Q: The target is an ABM domain-containing protein from an Acidobacteriota bacterium: MTAVIALVWMFDVRPDMTHDFERFYGADGDWTALSRRSRSFLGSSFLKDIASSSRYLLVEYWGEMVVYEKHVASFEKAIEALQRERDRFVLRMDAVGVFNALDTPDRKGPTWSRRGG

The starting nanobody is: QVQLQESGGGLVQPGGSLRLSCAASGSSIRFYDLGWYRQPPGKQREWVATIDLFLGKKYADSVKGRFAISRDNAKNTVYLQMNDLKPEDTAVYYCNARKRGTESWGQGTQVTVSS

Predicted starting complex, target first:
Amino acid sequence: MTAVIALVWMFDVRPDMTHDFERFYGADGDWTALSRRSRSFLGSSFLKDIASSSRYLLVEYWGEMVVYEKHVASFEKAIEALQRERDRFVLRMDAVGVFNALDTPDRKGPTWSRRGG
Amino acid sequence: QVQLQESGGGLVQPGGSLRLSCAASGSSIRFYDLGWYRQPPGKQREWVATIDLFLGKKYADSVKGRFAISRDNAKNTVYLQMNDLKPEDTAVYYCNARKRGTESWGQGTQVTVSS
């Protein structure tokens, strides 16, 4: 069974361009559409900092780093064009690292407490 | 610790091209950010280009459109394709590999652009 890896970016975004940035990496965005061209792309978590409205994390889940690398090579011109477009929104970008996505025993969503009940 | 060795420098006419290579040994470059820097005669070392571990590329304004950085992780090598070379590109070019807490430099390769 192939382990899942997480590729993590952090962004500081121009405050007046956060809507464009969010669309770009969102579910219907151009970056996400290109990632979906690979069967090894397993999804993403796109996170906005609660304490800073213009800071974000992007986590992309892939099967293997080598397959991610081949994907980038196969779409080199398209990726370069998308990166130039992204750079219009972004003040700073950090390629944070590559992580193993570890299993957790019982990951569960939030449990809402009942009120008035 | 990664060790880096540059090659491919030389004398070239203005408008010409060179391709620099940087071979790494000791460990894999796959999870390093890689870069090229240069030191013109009598000047401080300056940044030229970076390719990060996710293959994102950045360039100094003075070389955009003329230089292209690439990496081949399987061959443990980083490259700098230099086109439309100008006399001001004359410098010793250094390869750099960086990850958290670790930085390595090559010994440099001379590039001279002269008619």

A: All structures and outcomes here are computed by a structural model and remain unverified by measurement.

Q: Numbering sequentially along each chain, the binder's Phe54 in CDR2 packs against target Leu7, Val8, Trp9, Tyr68, Ala95, Gly97 and Val98, with a backbone hydrogen bond to Tyr68. Gain, loss or no change from F54L?

A: A predicted gain, so this mutant becomes the running best. Leu54 keeps Leu7, Trp9, Ala95 and the hydrogen bond, while binder Leu55 picks up target Tyr68. Leucine touches less, but may fit this hydrophobic pocket more comfortably.

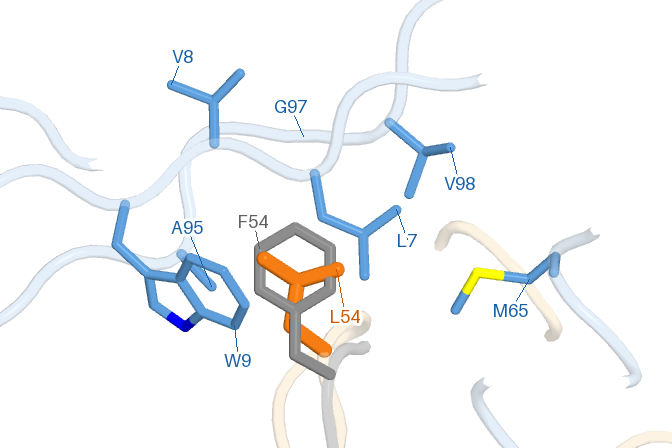
F54L near target Leu7, Trp9 and Ala95, with the old side chain gray, the new one orange and target residues blue. Here and below, any dashes link polar atoms that lie close in one sampled model; the text goes by what most predictions agree on, which may be fewer bonds.

Q: The binder's Asp52, also in CDR2, rests on target Ala95. Would D52W be expected to bind less well than the running best?

A: Yes, much weaker binding is predicted. The model cannot place this mutant reliably, perhaps because tryptophan is too bulky here.

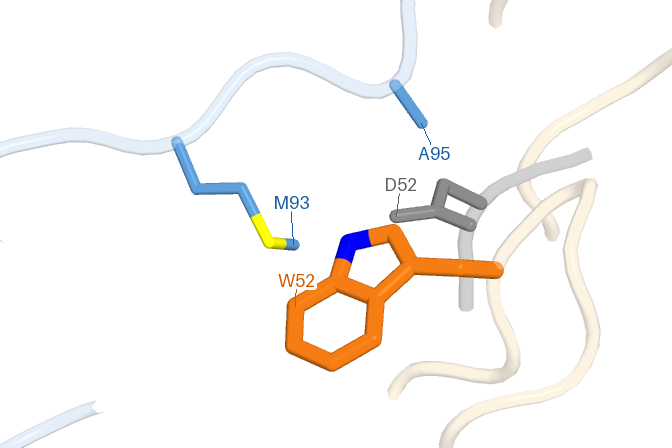
D52W beside target Met93 and Ala95.

Q: Binder Leu53 lies against Ala95 and Gly97 on a target strand. Can you tell me whether L53R damages the interface?

A: Yes, predicted binding suffers. Arg53 only grazes target Met65 and the stretch from Ala95 to Val98, and binder Phe31 loses target Val98. A long, charged side chain probably settles poorly on this nonpolar surface.

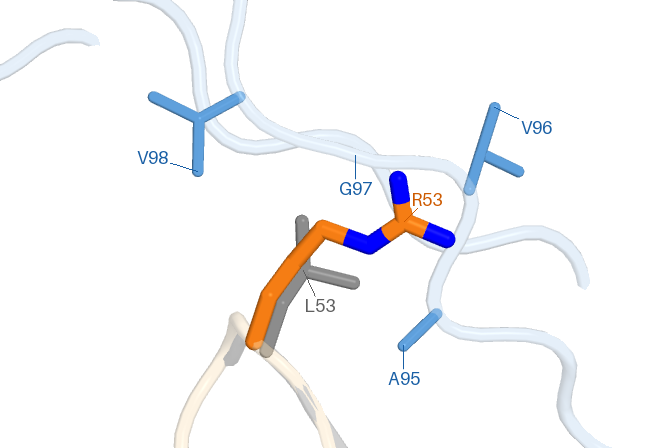
L53R beside target Ala95 through Val98.

Q: Back at binder Asp52, against target Ala95, is D52I a gain, a loss or no change?

A: A large predicted loss, again without a trustworthy pose. Isoleucine is far smaller than tryptophan, so bulk alone seems insufficient as an explanation. Aspartate's polarity may support the loop's shape.

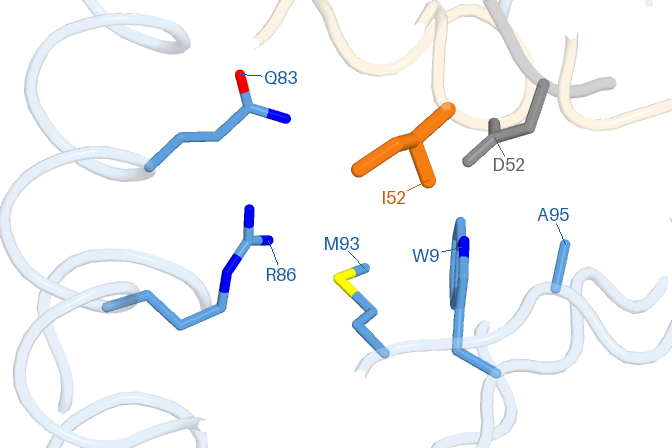
D52I with target Trp9, Gln83, Arg86, Met93 and Ala95.

Q: Binder Leu54 touches target Leu7, Trp9 and Ala95. Would L54I be expected to weaken binding?

A: Yes, considerably weaker binding is expected. Ile54 keeps those contacts and the hydrogen bond, adding packing on Tyr68 and Gly97. However, binder Leu53 trades target Ala95 for Val98, which binder Phe31 loses. Branching nearer the backbone may unsettle these neighbors.

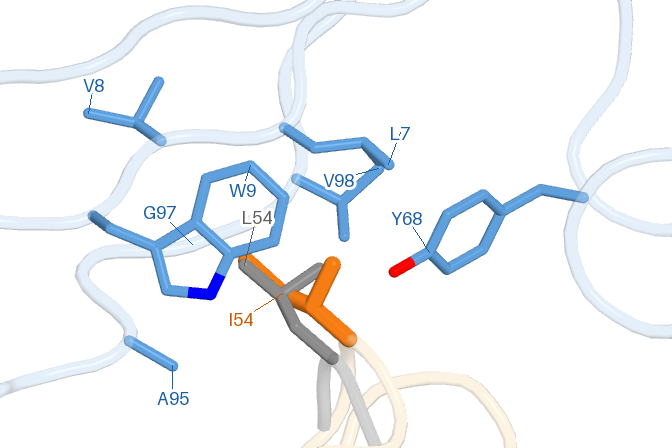
L54I among target Leu7, Trp9, Tyr68, Ala95 and Gly97.

Q: Does L53I, replacing the binder leucine on target Ala95 and Gly97, harm the interface?

A: Yes, predicted binding suffers. Ile53 holds only Gly97, and binder Phe31 comes off target Val98. Shape seems to matter as well as hydrophobicity.

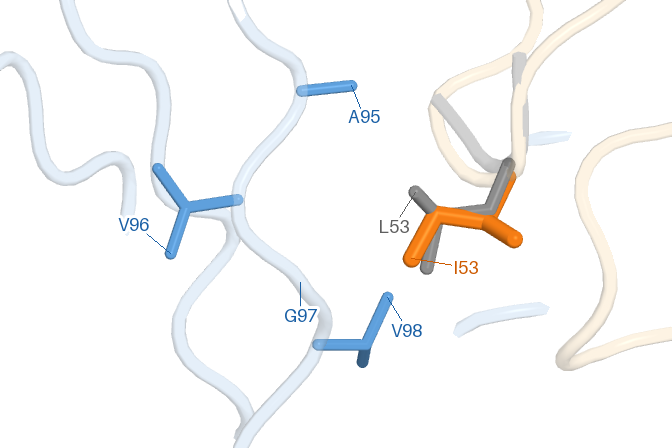
L53I beside target Ala95 and Gly97.

Q: In CDR1, binder Phe31 packs against target Val98. Gain, loss or no change from F31I?

A: A predicted loss. Ile31 makes no lasting contact, and binder Leu53 leaves target Ala95. The shorter side chain probably lacks the ring's reach.

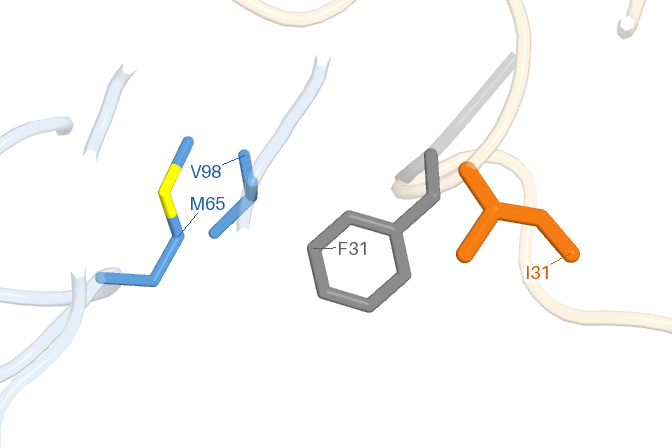
F31I near target Met65 and Val98.

Q: Binder Arg30 in CDR1 leans on Met65 and forms a salt bridge with Glu69, both on a target helix. Would poorer binding be expected from R30H?

A: Yes, far poorer binding is predicted. His30 merely brushes Glu69. Being shorter and mostly uncharged, histidine is presumably unable to sustain the salt bridge.

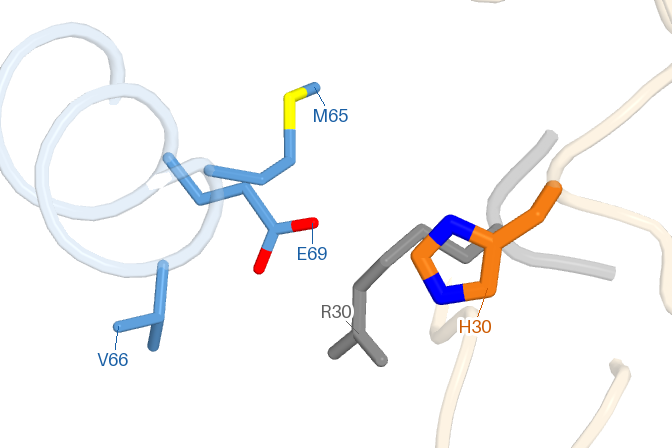
R30H near target Met65, Val66 and Glu69.

Q: Binder Leu53 still covers target Ala95 and Gly97. Is L53Q damaging?

A: Yes, binding is predicted to weaken. Gln53 makes only faint contact with target Met65, Val96 and Gly97. Even an uncharged polar group appears to replace leucine's packing poorly.

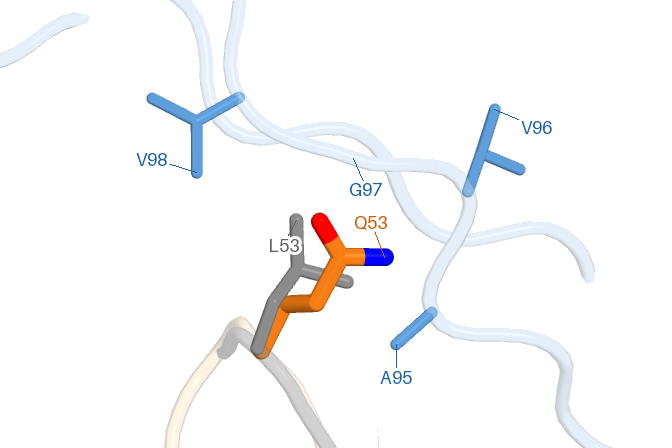
L53Q beside target Ala95 through Val98.

Q: Binder Leu55 in CDR2 sits on the target's helical residues Tyr68, Glu69 and Val72. Gain, loss or no change from L55F?

A: A predicted gain, and the substitution joins F54L in the running best. Phe55 keeps Glu69 and Val72 but gives up Tyr68. The contacts alone don't explain the improvement, though a flat ring may cover the helix surface better.

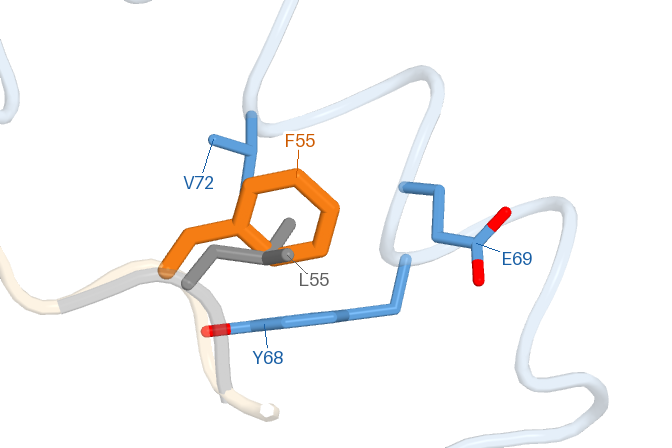
L55F against target Tyr68, Glu69 and Val72.

Q: With binder Leu54 still on target Leu7, Trp9 and Ala95, would one expect L54M to bind less well?

A: Yes, much less well in the prediction. Met54 retains those contacts and the hydrogen bond and extends to Gly97 and Val98, while binder Leu53 shifts from target Ala95 to Val98. As with isoleucine, extra contacts may come at the cost of the loop's fit.

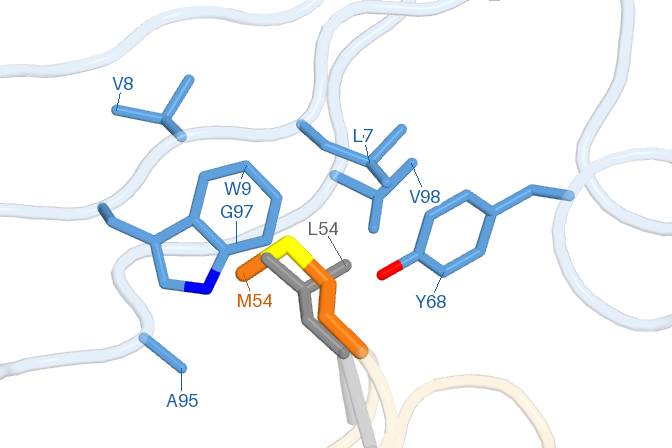
L54M among target Leu7, Trp9, Ala95, Gly97 and Val98.

Q: Can you say whether F31L, removing the binder's ring from target Val98, hurts the interface?

A: Yes, modelled binding declines. Leu31 still reaches Val98, so simply touching it seems insufficient; a broader surface may be needed.

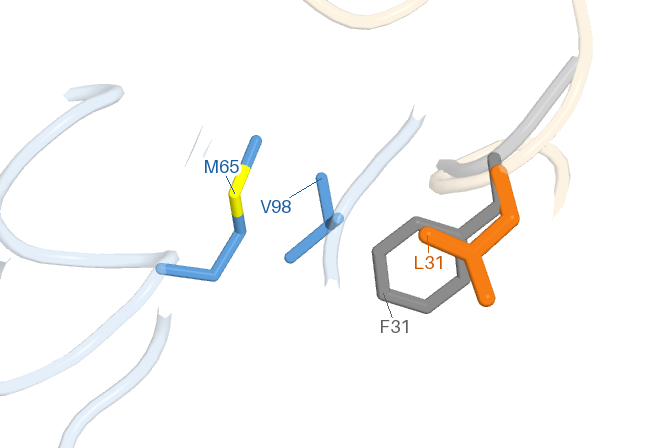
F31L near target Met65 and Val98.

Q: And F31M, at that same contact with target Val98: gain, loss or no change?

A: A predicted loss. Met31 maintains the contact, but binder Leu53 loses target Ala95. A flexible chain may brace CDR2 less well than a ring.

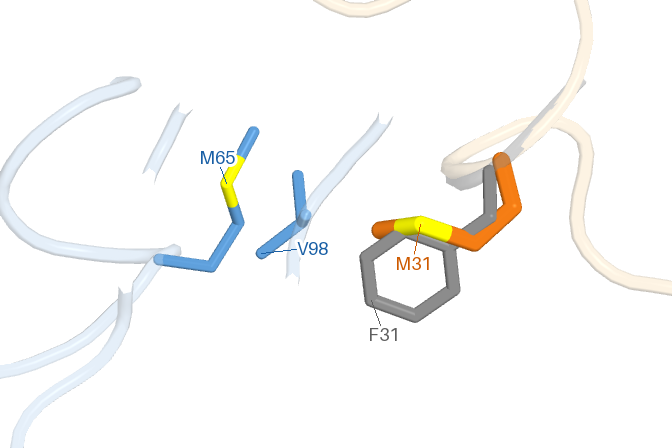
F31M near target Met65 and Val98.

Q: Binder Phe55 rests on target Glu69 and Val72. Would weaker binding be expected from F55K?

A: Yes, far weaker binding is predicted. Lys55 touches both but forms no salt bridge with Glu69. Binder Arg30 stops packing on target Met65, and the binder's framework Asn73 stops packing on Glu69. This spot apparently rewards nonpolar cover over a complementary charge.

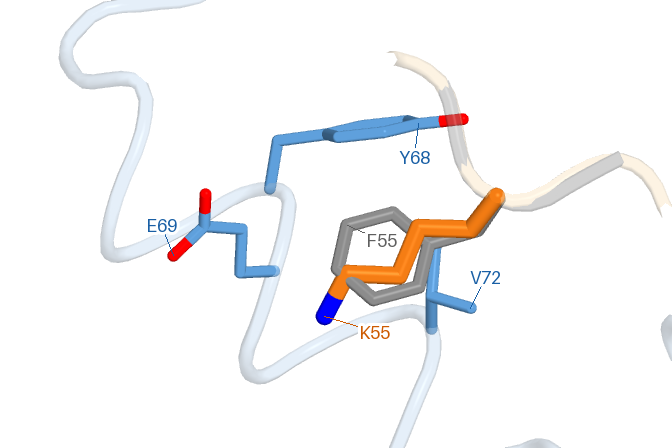
F55K against target Tyr68, Glu69 and Val72.

Q: Returning to binder Phe31 on target Val98, does F31W damage the interface?

A: No, predicted binding holds about level, and the running best keeps Phe31. Trp31 contacts Val98 and also target Met65. Its match with phenylalanine, which the aliphatic replacements miss, suggests that an aromatic ring is what counts.

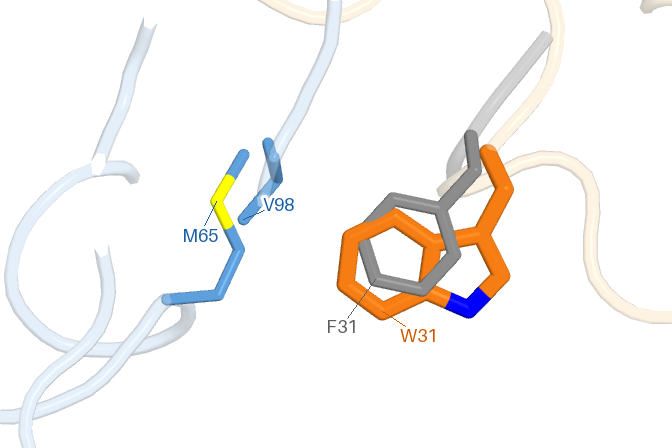
F31W near target Met65 and Val98.

Q: Gain, loss or no change from F55E, where the binder's ring meets target Glu69 and Val72?

A: A large predicted loss. Glu55 keeps Val72 and gains a backbone hydrogen bond with target Gln83, but leaves Glu69, while binder Leu53 loses target Ala95. Repulsion from Glu69 may contribute, although lysine's result points to the missing hydrophobic surface too.

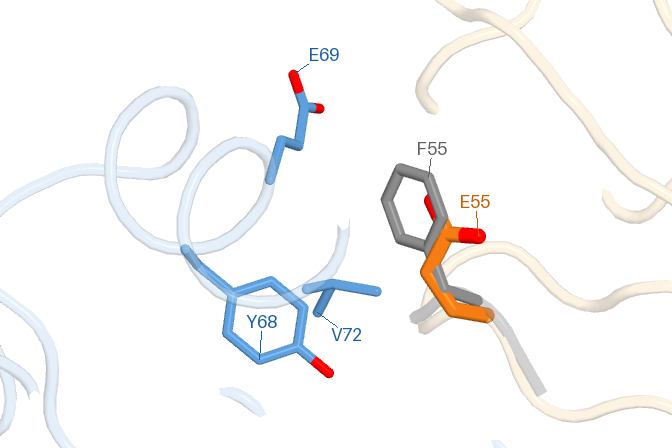
F55E near target Tyr68, Glu69 and Val72.

Q: Binder Leu53 remains on target Ala95 and Gly97. With Phe55 now present, would one expect L53R to bind less well than the running best?

A: Yes, weaker binding is again predicted. Arg53 hydrogen-bonds to the backbone of target Val96, and binder Phe55 gains a backbone hydrogen bond with target Gln83, but binder Phe31 loses target Val98. The new bonds apparently cannot repay the lost packing.

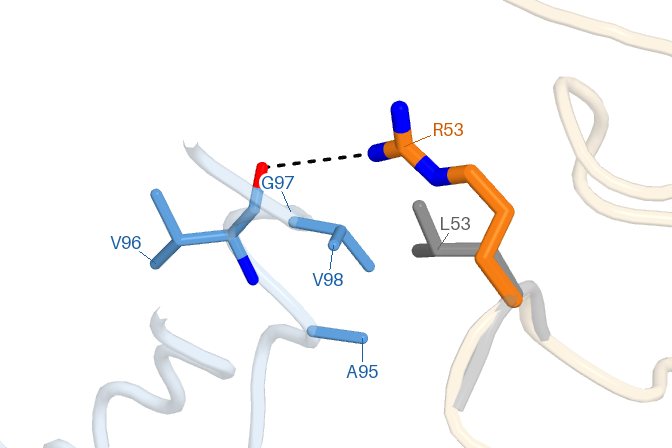
L53R on the Phe55 background, beside target Ala95 through Val98.

Q: Binder Arg30 packs against target Met65 and Glu69 and salt-bridges the latter. Does R30K hurt the interface?

A: Yes, binding is expected to suffer. Lys30 has no stable contact, and binder Phe31 and Leu53 lose target Val98 and Ala95, respectively. Charge alone seems inadequate without arginine's reach and broad guanidinium group.

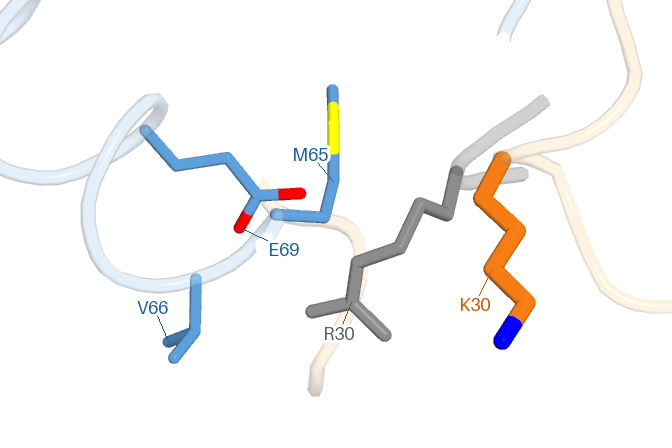
R30K near target Met65, Val66 and Glu69.

Q: Which design is best overall?

A: The one carrying F54L and L55F, which has a confidently modelled interface and is predicted to bind far better than the start: QVQLQESGGGLVQPGGSLRLSCAASGSSIRFYDLGWYRQPPGKQREWVATIDLLFGKKYADSVKGRFAISRDNAKNTVYLQMNDLKPEDTAVYYCNARKRGTESWGQGTQVTVSS

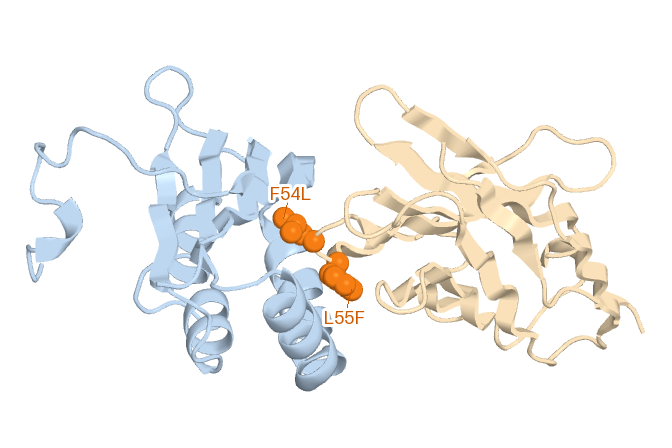
The whole final complex, with the target pale blue, the binder pale orange and the substituted Leu54 and Phe55 side chains as orange spheres.

Q: What does this target want from a binder?

A: The predictions favor a closely fitted hydrophobic CDR2: leucine at 53 on target Ala95 and Gly97, leucine at 54 against Leu7, Trp9 and Ala95 with its backbone bonded to Tyr68, and phenylalanine at 55 over Glu69 and Val72. They also favor aspartate at binder position 52, an aromatic ring at 31 against target Val98, and arginine at 30 paired with target Glu69.

Binder Lys57 forms salt bridges with target Glu76 and Glu80, and binder Asn73 hydrogen-bonds to Glu69, but neither is varied here, so their importance is untested.

The predictions argue against large hydrophobic residues at binder position 52, polar ones at 53, either charge at 55 and aliphatic ones at 31. Even conservative substitutions fare worse, including isoleucine at 53 or 54, methionine at 54 and lysine at 30. Added contacts are a poor guide, especially when binder Phe31 or Leu53 loses its own hold on the target.